# Editing a minibinder against a DUF3088 protein

The target is a DUF3088 domain-containing protein from Verrucomicrobiota.

Target sequence: MNRDHLYIIKSGFQHEGHGPYYCPGCAEMVGLLEFYPELKEHVEIHWVDFARPRPELVELLGAENQSCPVLVLAAAPANLPSGLIIHSAHGRSFIEGTREIGLYLAHVRGTGRPFPP

Starting binder sequence: MFSVERLENAENEEEAYAVLQRLFDEIDEYYYGATSEEERRELAAWYAYFYAVYAERKRELRER

Folding the sequences together gives this model.
Amino acid sequence: MNRDHLYIIKSGFQHEGHGPYYCPGCAEMVGLLEFYPELKEHVEIHWVDFARPRPELVELLGAENQSCPVLVLAAAPANLPSGLIIHSAHGRSFIEGTREIGLYLAHVRGTGRPFPP
Amino acid sequence: MFSVERLENAENEEEAYAVLQRLFDEIDEYYYGATSEEERRELAAWYAYFYAVYAERKRELRER
């Protein structure tokens, strides 16, 4: 794996007989890549269906780690911002959550940071 | 309530997977309604549990 892998839920899904929906956190990550297209040299987008199980994530991270957006790291990180949680499962490091992924990418790639909540 | 008996007794892999999907749909109702990260983490353990039971049954069926 040469790039970090960003897992994003395909838009237009149904849930409990309602829809179509999109994942707001995933949409925000797509927007980040539009603002900073150079990130695509370091980040590969992987589109997954909303319905669980999400086989790619189950294989990589285990069935308890299927939340999206998620960034699976190409290599174990050496230096990180204080307070950023790096999860580990199945020998892989990953970052969960829209804001957390944004903070990580700002740190390692020099993009703008997510605006404070 | 969730029951793993149907999963444990599935007669083929297709049935096992369909039962797993139904169990996951049931967890989804609670998971997407949860209001705290702690509650979501607890519910994520149910995904892991049912998947482990499914994986075991799948292995048993492949060895028959």

Every structure here is a computed model of target and binder, and every binding outcome is predicted from those models, not measured.

## F24M, D28E and E29A

What do F24M, D28E and E29A, all in helix 2, do to the starting binder, our first baseline?

Prediction: Computed binding goes down sharply. M24 packs against target R52 and P53 as F24 does, E28 gains a salt bridge to target R52, and A29 removes a negative charge near target E16. Elsewhere, binder Y47 gains a hydrogen bond to target R52, but Y32 loses contacts with target F50 and R54, and A48 with target E64. These losses may outweigh the gains. The baseline stays.

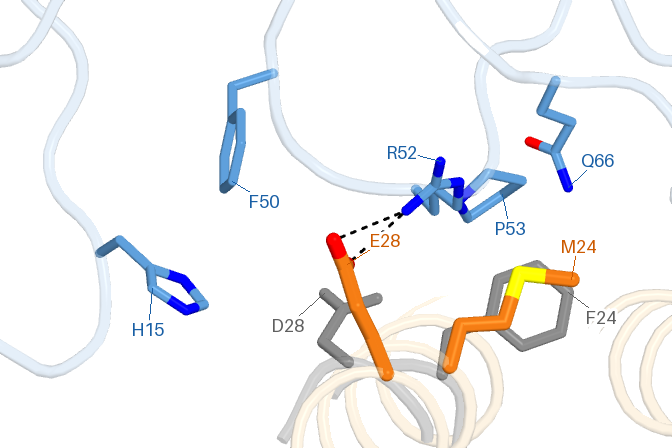
F24M and D28E near target H15, R52 and P53, with old side chains gray, new ones orange and target residues blue. Here and below, any dashes link polar atoms that lie close in one sampled model; the description keeps to bonds found in a majority of the models.

## Y17P, F24I, E29V and Y31D

How does helix 2 respond to Y17P, F24I, E29V and Y31D?

Prediction: The modelled interaction gets much weaker, and the variant cannot be placed reliably on the target. The edits remove three rings that rest against target R52 or P53 in the baseline. Proline may also distort the helix, but no single cause is isolated.

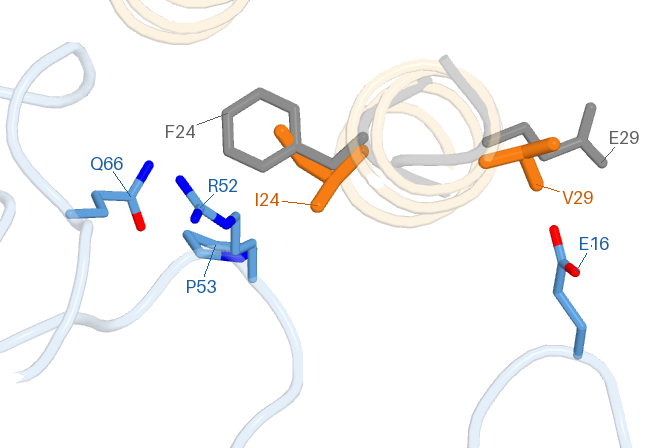
F24I and E29V, overlaid on the baseline pose near target E16, R52 and P53.

## L20E, A44S and A48G

What happens when L20E in helix 2 joins A44S and A48G in helix 3?

Prediction: This set is predicted to be very harmful, leaving the binder's position uncertain. Both baseline alanines lie against target E64, while L20 grazes target P53. Serine and glycine favor helices less than alanine, and glutamate may be a poor neighbor for the nonpolar proline ring.

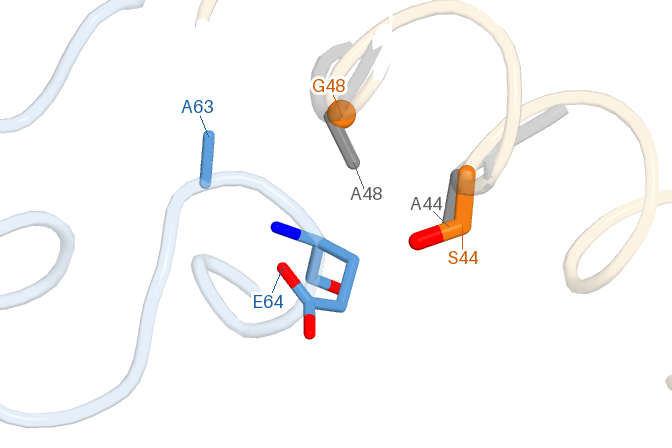
A48G and A44S, laid onto the baseline pose beside target A63 and E64.

## Y17H, Y32R, A48E and Y51R

What follows from Y17H in helix 2, Y32R in the loop, and A48E and Y51R in helix 3?

Prediction: Computed binding falls steeply, and no dependable complex emerges. In the baseline, Y17 covers target P53, Y51 meets target V58 and A63, and Y32 contacts target H15, F50, R52 and R54. Replacing all three probably sacrifices packing, while E48 could repel target E64.

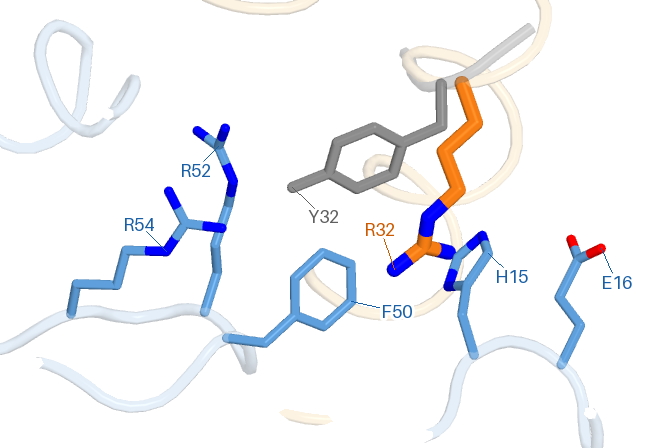
Y32R on the baseline pose, among target H15, F50, R52 and R54.

## F24Y, D28Y, E29Q and Y32N

How does the binder fare with F24Y, D28Y and E29Q in helix 2, plus Y32N in the loop?

Prediction: The modelled interaction becomes far weaker. Y24 preserves packing with target R52 and P53, Y28 settles against target H15 and R52, and Q29 meets target E16. However, the short N32 keeps none of the tyrosine's packing or hydrogen bonds, and A48 stops packing against target E64. The new contacts apparently do not compensate.

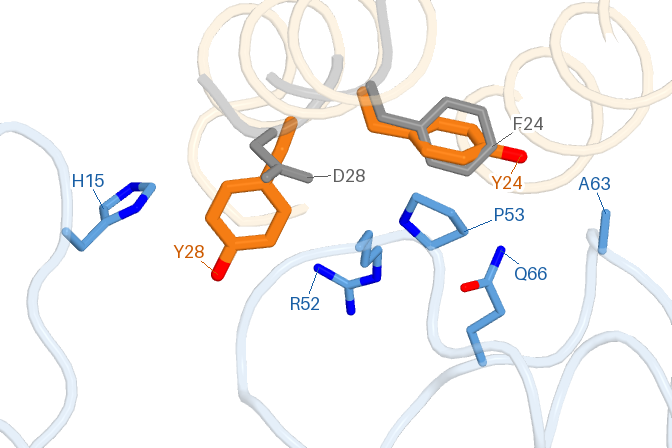
F24Y and D28Y beside target H15, R52 and P53.

## Y47A, A48S and Y51H

What is the effect of Y47A, A48S and Y51H along helix 3?

Prediction: Computed binding drops a long way, with no trustworthy placement. A47 lacks the ring that lies against target R52, and H51 offers target V58 and A63 a smaller, more polar partner than tyrosine. Lost nonpolar contact is a plausible cause, though S48 may also matter near target E64.

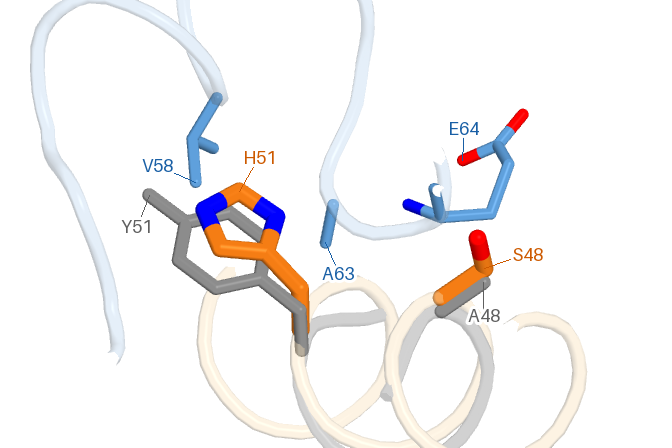
Y51H and A48S, superimposed on the baseline pose near target V58, A63 and E64.

## F24L, E29Y, Y47V and A48Y

What if F24L, E29Y, Y47V and A48Y redistribute the aromatic rings on helices 2 and 3?

Prediction: The combination is predicted to be strongly harmful, and its contacts cannot be assigned. The baseline's F24 and Y47 both touch target R52, which leucine and valine may reach less well. Tyrosine at binder position 48 could crowd target E64.

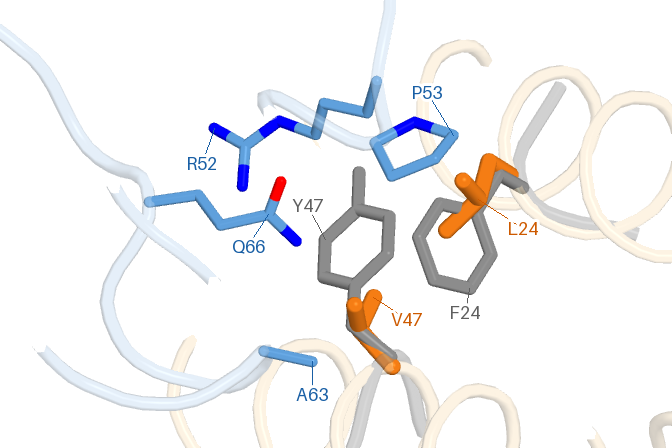
Y47V and F24L on the baseline pose, with target R52, P53 and Q66.

## L20Y, F24Q and Y47K

Where do L20Y and F24Q in helix 2, with Y47K in helix 3, take the design?

Prediction: The modelled interaction weakens greatly, with no reliable arrangement of the partners. Q24 removes a ring from target R52 and P53, and K47 would bring a positive charge toward that same arginine. Either could contribute, as could the bulk of Y20 near target P53.

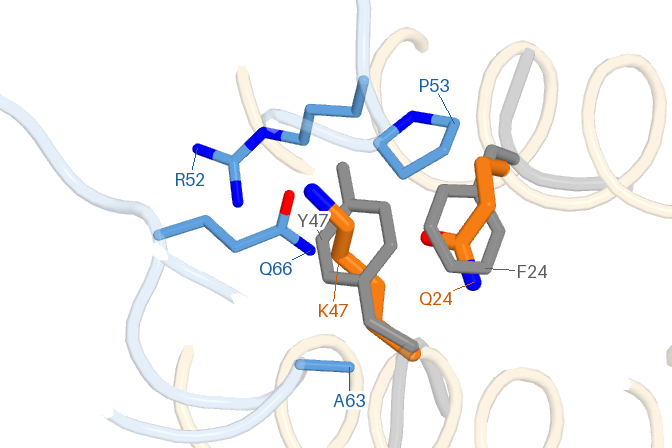
F24Q and Y47K, overlaid on the baseline pose around target R52 and P53.

## Q21N, A44K and Y47D

What comes of Q21N in helix 2 alongside A44K and Y47D in helix 3?

Prediction: Computed binding goes up, and this variant becomes the baseline. Whereas Q21 only brushes target P53, N21 hydrogen-bonds to the backbone of target R52. K44 retains packing against target E64 and reaches target E96 with a salt bridge. D47 exchanges ring packing for a salt bridge to target R52.

These complementary polar contacts probably help, though no edit can be credited alone. Binder Y32 and A48 lose the same contacts as in the first variant, so those losses need not be decisive.

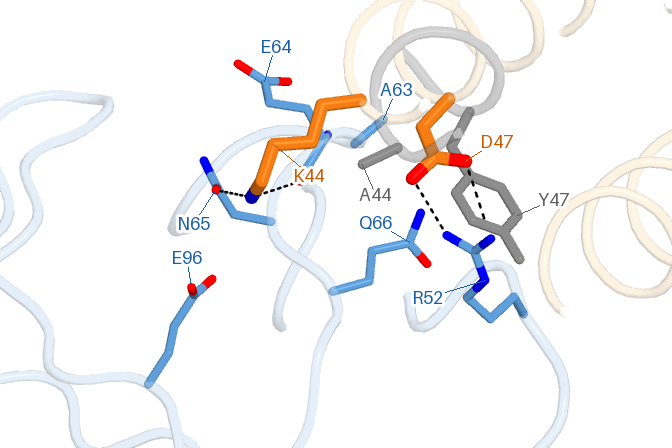
Y47D and A44K with target R52, E64 and E96.

## F24Y, E29R and R40K

How do F24Y and E29R in helix 2, with R40K in helix 3, affect this baseline?

Prediction: The edits are predicted to be harmless, leaving computed binding about level, and are not kept. Y24 maintains packing with target R52 and P53 and adds a hydrogen bond to target Q66. R29 turns a like-charge pairing with target E16 into a salt bridge, while binder position 40 has no lasting contact before or after. The contacts do not explain the lack of gain.

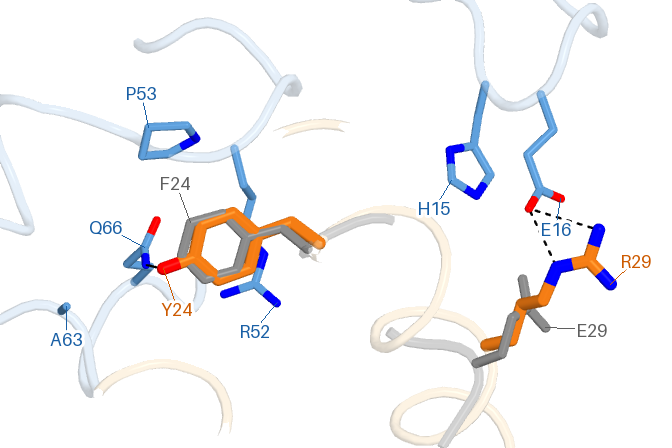
F24Y and E29R near target E16, R52, P53 and Q66.

## F24Y, L43P, F50L and K58L

What happens when F24Y comes instead with L43P, F50L and K58L in the binder's helix 3?

Prediction: The modelled interaction gets stronger, and all four edits enter the baseline. Y24 again keeps its packing and hydrogen-bonds to target Q66. The other three positions make no steady contact with the target in either form. Since the preceding variant has that hydrogen bond without a gain, an indirect effect on helix 3 is possible, but the contacts leave this unresolved.

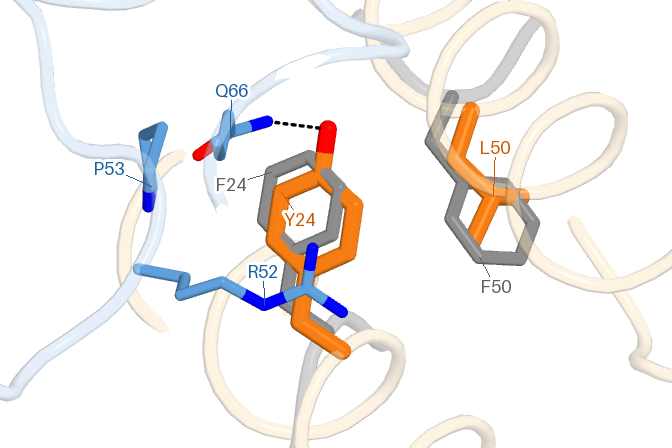
Binder edits F24Y and F50L, shown with target R52, P53 and Q66.

## I27V, A34P and R40K

What do I27V in helix 2, A34P in the loop and R40K in helix 3 do together?

Prediction: Computed binding goes far down, and the binder has no well-defined placement. Baseline contacts explain little: I27 only skims target R52, and A34 and R40 have no stable target partner. Proline might restrict the loop and shift the two helices.

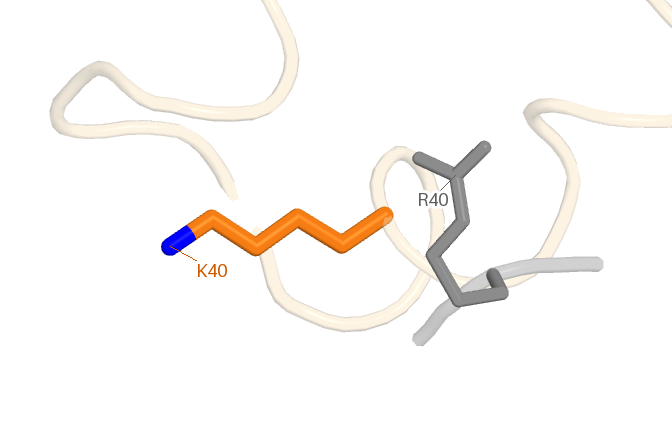
R40K on the baseline pose, with no target residue near enough to draw.

## D28E, K44R and Y51H

How does the design respond to D28E in helix 2 with K44R and Y51H in helix 3?

Prediction: These edits are predicted to be very harmful, and the complex becomes uncertain. In the current baseline, D28 forms a salt bridge with target R52, K44 engages target E64, N65 and E96, and Y51 covers target P53, V58 and A63. E28 and R44 preserve charge but alter reach and shape, and H51 may cover the nonpolar patch less well.

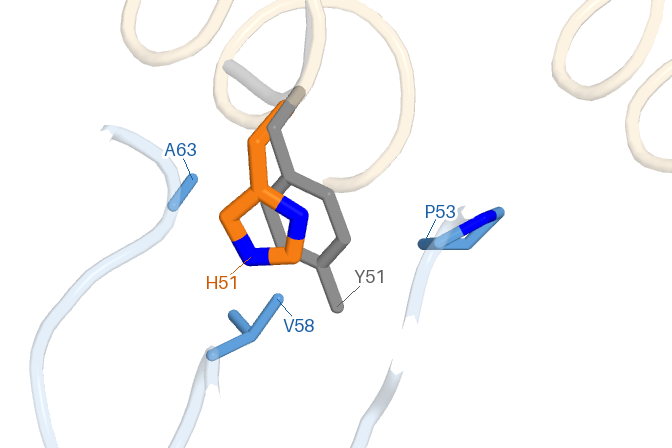
Y51H, laid onto the baseline pose by target P53, V58 and A63.

## L20G, D25N, D47E and A48L

What results from L20G and D25N in helix 2, plus D47E and A48L in helix 3?

Prediction: The modelled interaction is much weaker, with no dependable geometry. Baseline L20 and D25 now rest against target P53 and H15, respectively, and glycine would remove the leucine's packing. The longer E47 might misalign the salt bridge to target R52, while L48 could crowd target A63 and E64.

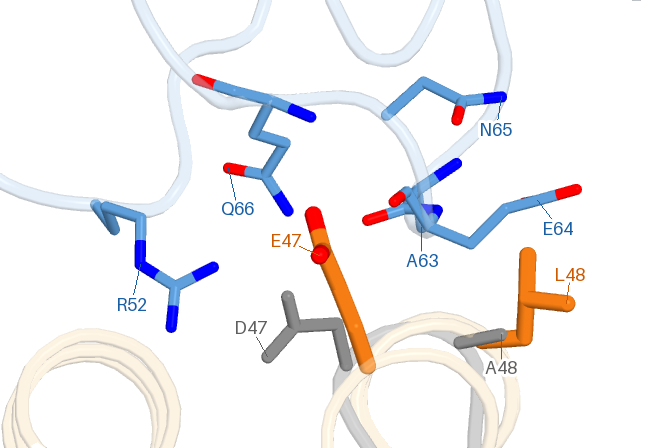
D47E and A48L on the baseline pose, near target R52, A63 and E64.

## Y17L, E29R and R40K

What if Y17L and E29R in helix 2 accompany R40K in helix 3?

Prediction: The set is predicted to be helpful and is carried into the baseline. L17 takes over the tyrosine's packing against target P53. Two positions without steady contacts gain salt bridges: R29 to target E16, and K40 to target E96.

E29R and R40K also appear in the earlier neutral variant, where K40 makes no such bridge. Their value may therefore depend on the surrounding sequence, or L17 may supply the gain.

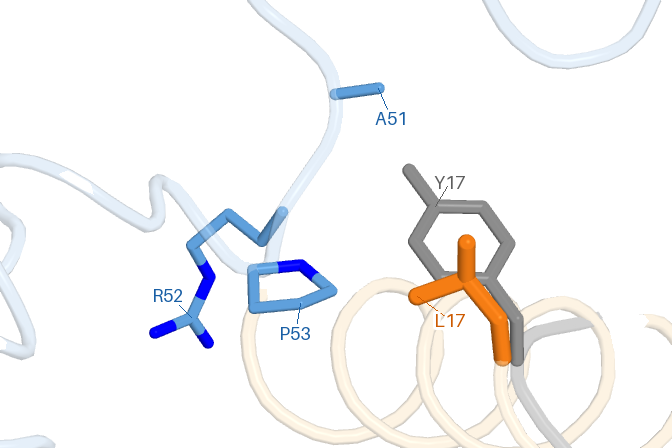
Y17L beside target A51, R52 and P53.

## L17F, D28E, D47N and Y51D

How do L17F and D28E in helix 2 combine with D47N and Y51D in helix 3?

Prediction: Computed binding goes down heavily, and the new contacts cannot be read reliably. Both baseline salt bridges to target R52 are at risk, since E28 is longer and N47 is uncharged. D51 would put a charge against nonpolar target P53, V58 and A63, and F17 adds bulk near that proline.

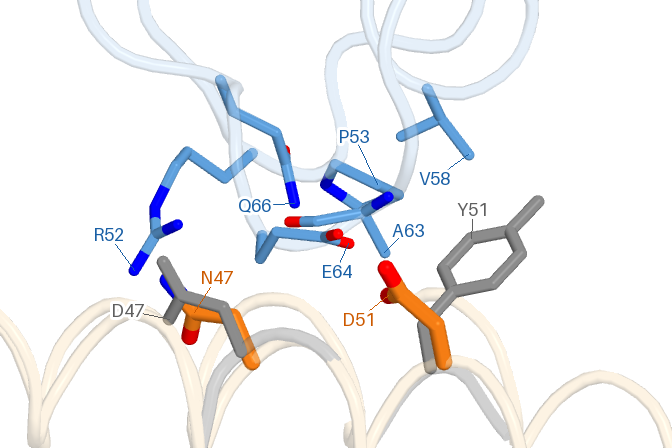
Y51D and D47N, overlaid on the baseline pose with target R52, P53, V58 and A63.

## Y24R, K40Q, K44R and D47E

What is the outcome of Y24R in helix 2 with K40Q, K44R and D47E in helix 3?

Prediction: The modelled interaction gets far weaker, leaving the binder's orientation unresolved. R24 would replace a packing ring with a positive charge beside target R52, and Q40 cannot keep the salt bridge to target E96. R44 and E47 retain their charges but may fit less well against target E96 and R52, respectively.

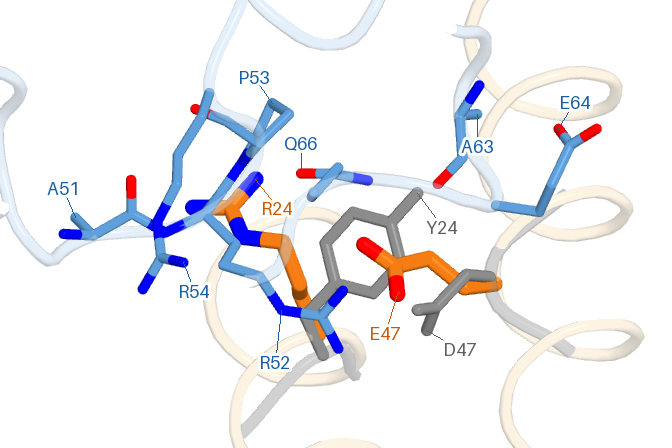
Y24R and D47E on the baseline pose, around target R52, P53 and Q66.

## L17W, D28Q and Y51V

What do L17W and D28Q in helix 2 bring when paired with Y51V in helix 3?

Prediction: They are predicted to be highly harmful, with no reliable placement, so the baseline stands. Q28 gives up the charge that pairs with target R52. W17 may be too large beside target P53, and V51 too short to span target P53, V58 and A63.

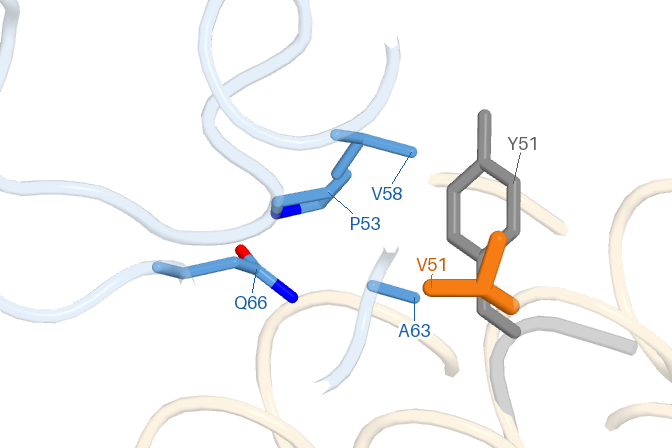
Y51V, superimposed on the baseline pose near target P53, V58 and A63.

## The edits carried forward

The best design carries Y17L, Q21N, F24Y, E29R, R40K, L43P, A44K, Y47D, F50L and K58L. Its computed binding is far above that of the start, and its interface is modelled with confidence.

Final binder sequence: MFSVERLENAENEEEALAVLNRLYDEIDRYYYGATSEEEKREPKAWDAYLYAVYAERLRELRER

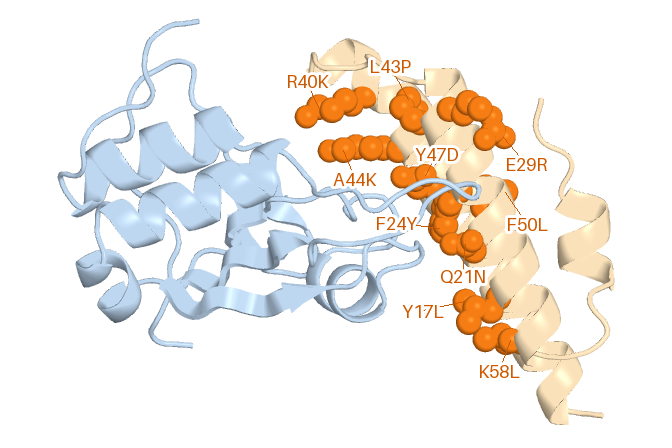
The whole final complex, with the target pale blue, the binder pale orange and side chains that differ from the start as orange spheres.

## What this target wants from a binder

The predictions favor a binder that surrounds target R52 and P53. Aspartates at binder positions 28 and 47 pair with the arginine's charge, and N21 hydrogen-bonds to its backbone. An aromatic ring at binder position 24 lies against both residues, with tyrosine also reaching target Q66. Binder L17 and L20 give target P53 nonpolar partners, and Y51 extends that cover to target V58 and A63.

Around this center, the predictions favor positive side chains facing the target's acids: binder R29 for target E16, and binder K40 and K44 for target E96. K44 also contacts target E64 and N65, while binder D25 rests against target H15.

The predictions argue against removing the rings at binder positions 24 and 51, lengthening or neutralizing D28 and D47, replacing L20 or the small A48, and placing positive charge near target R52. Because every variant combines several edits, these preferences are inferences from recurring patterns, not effects established one residue at a time.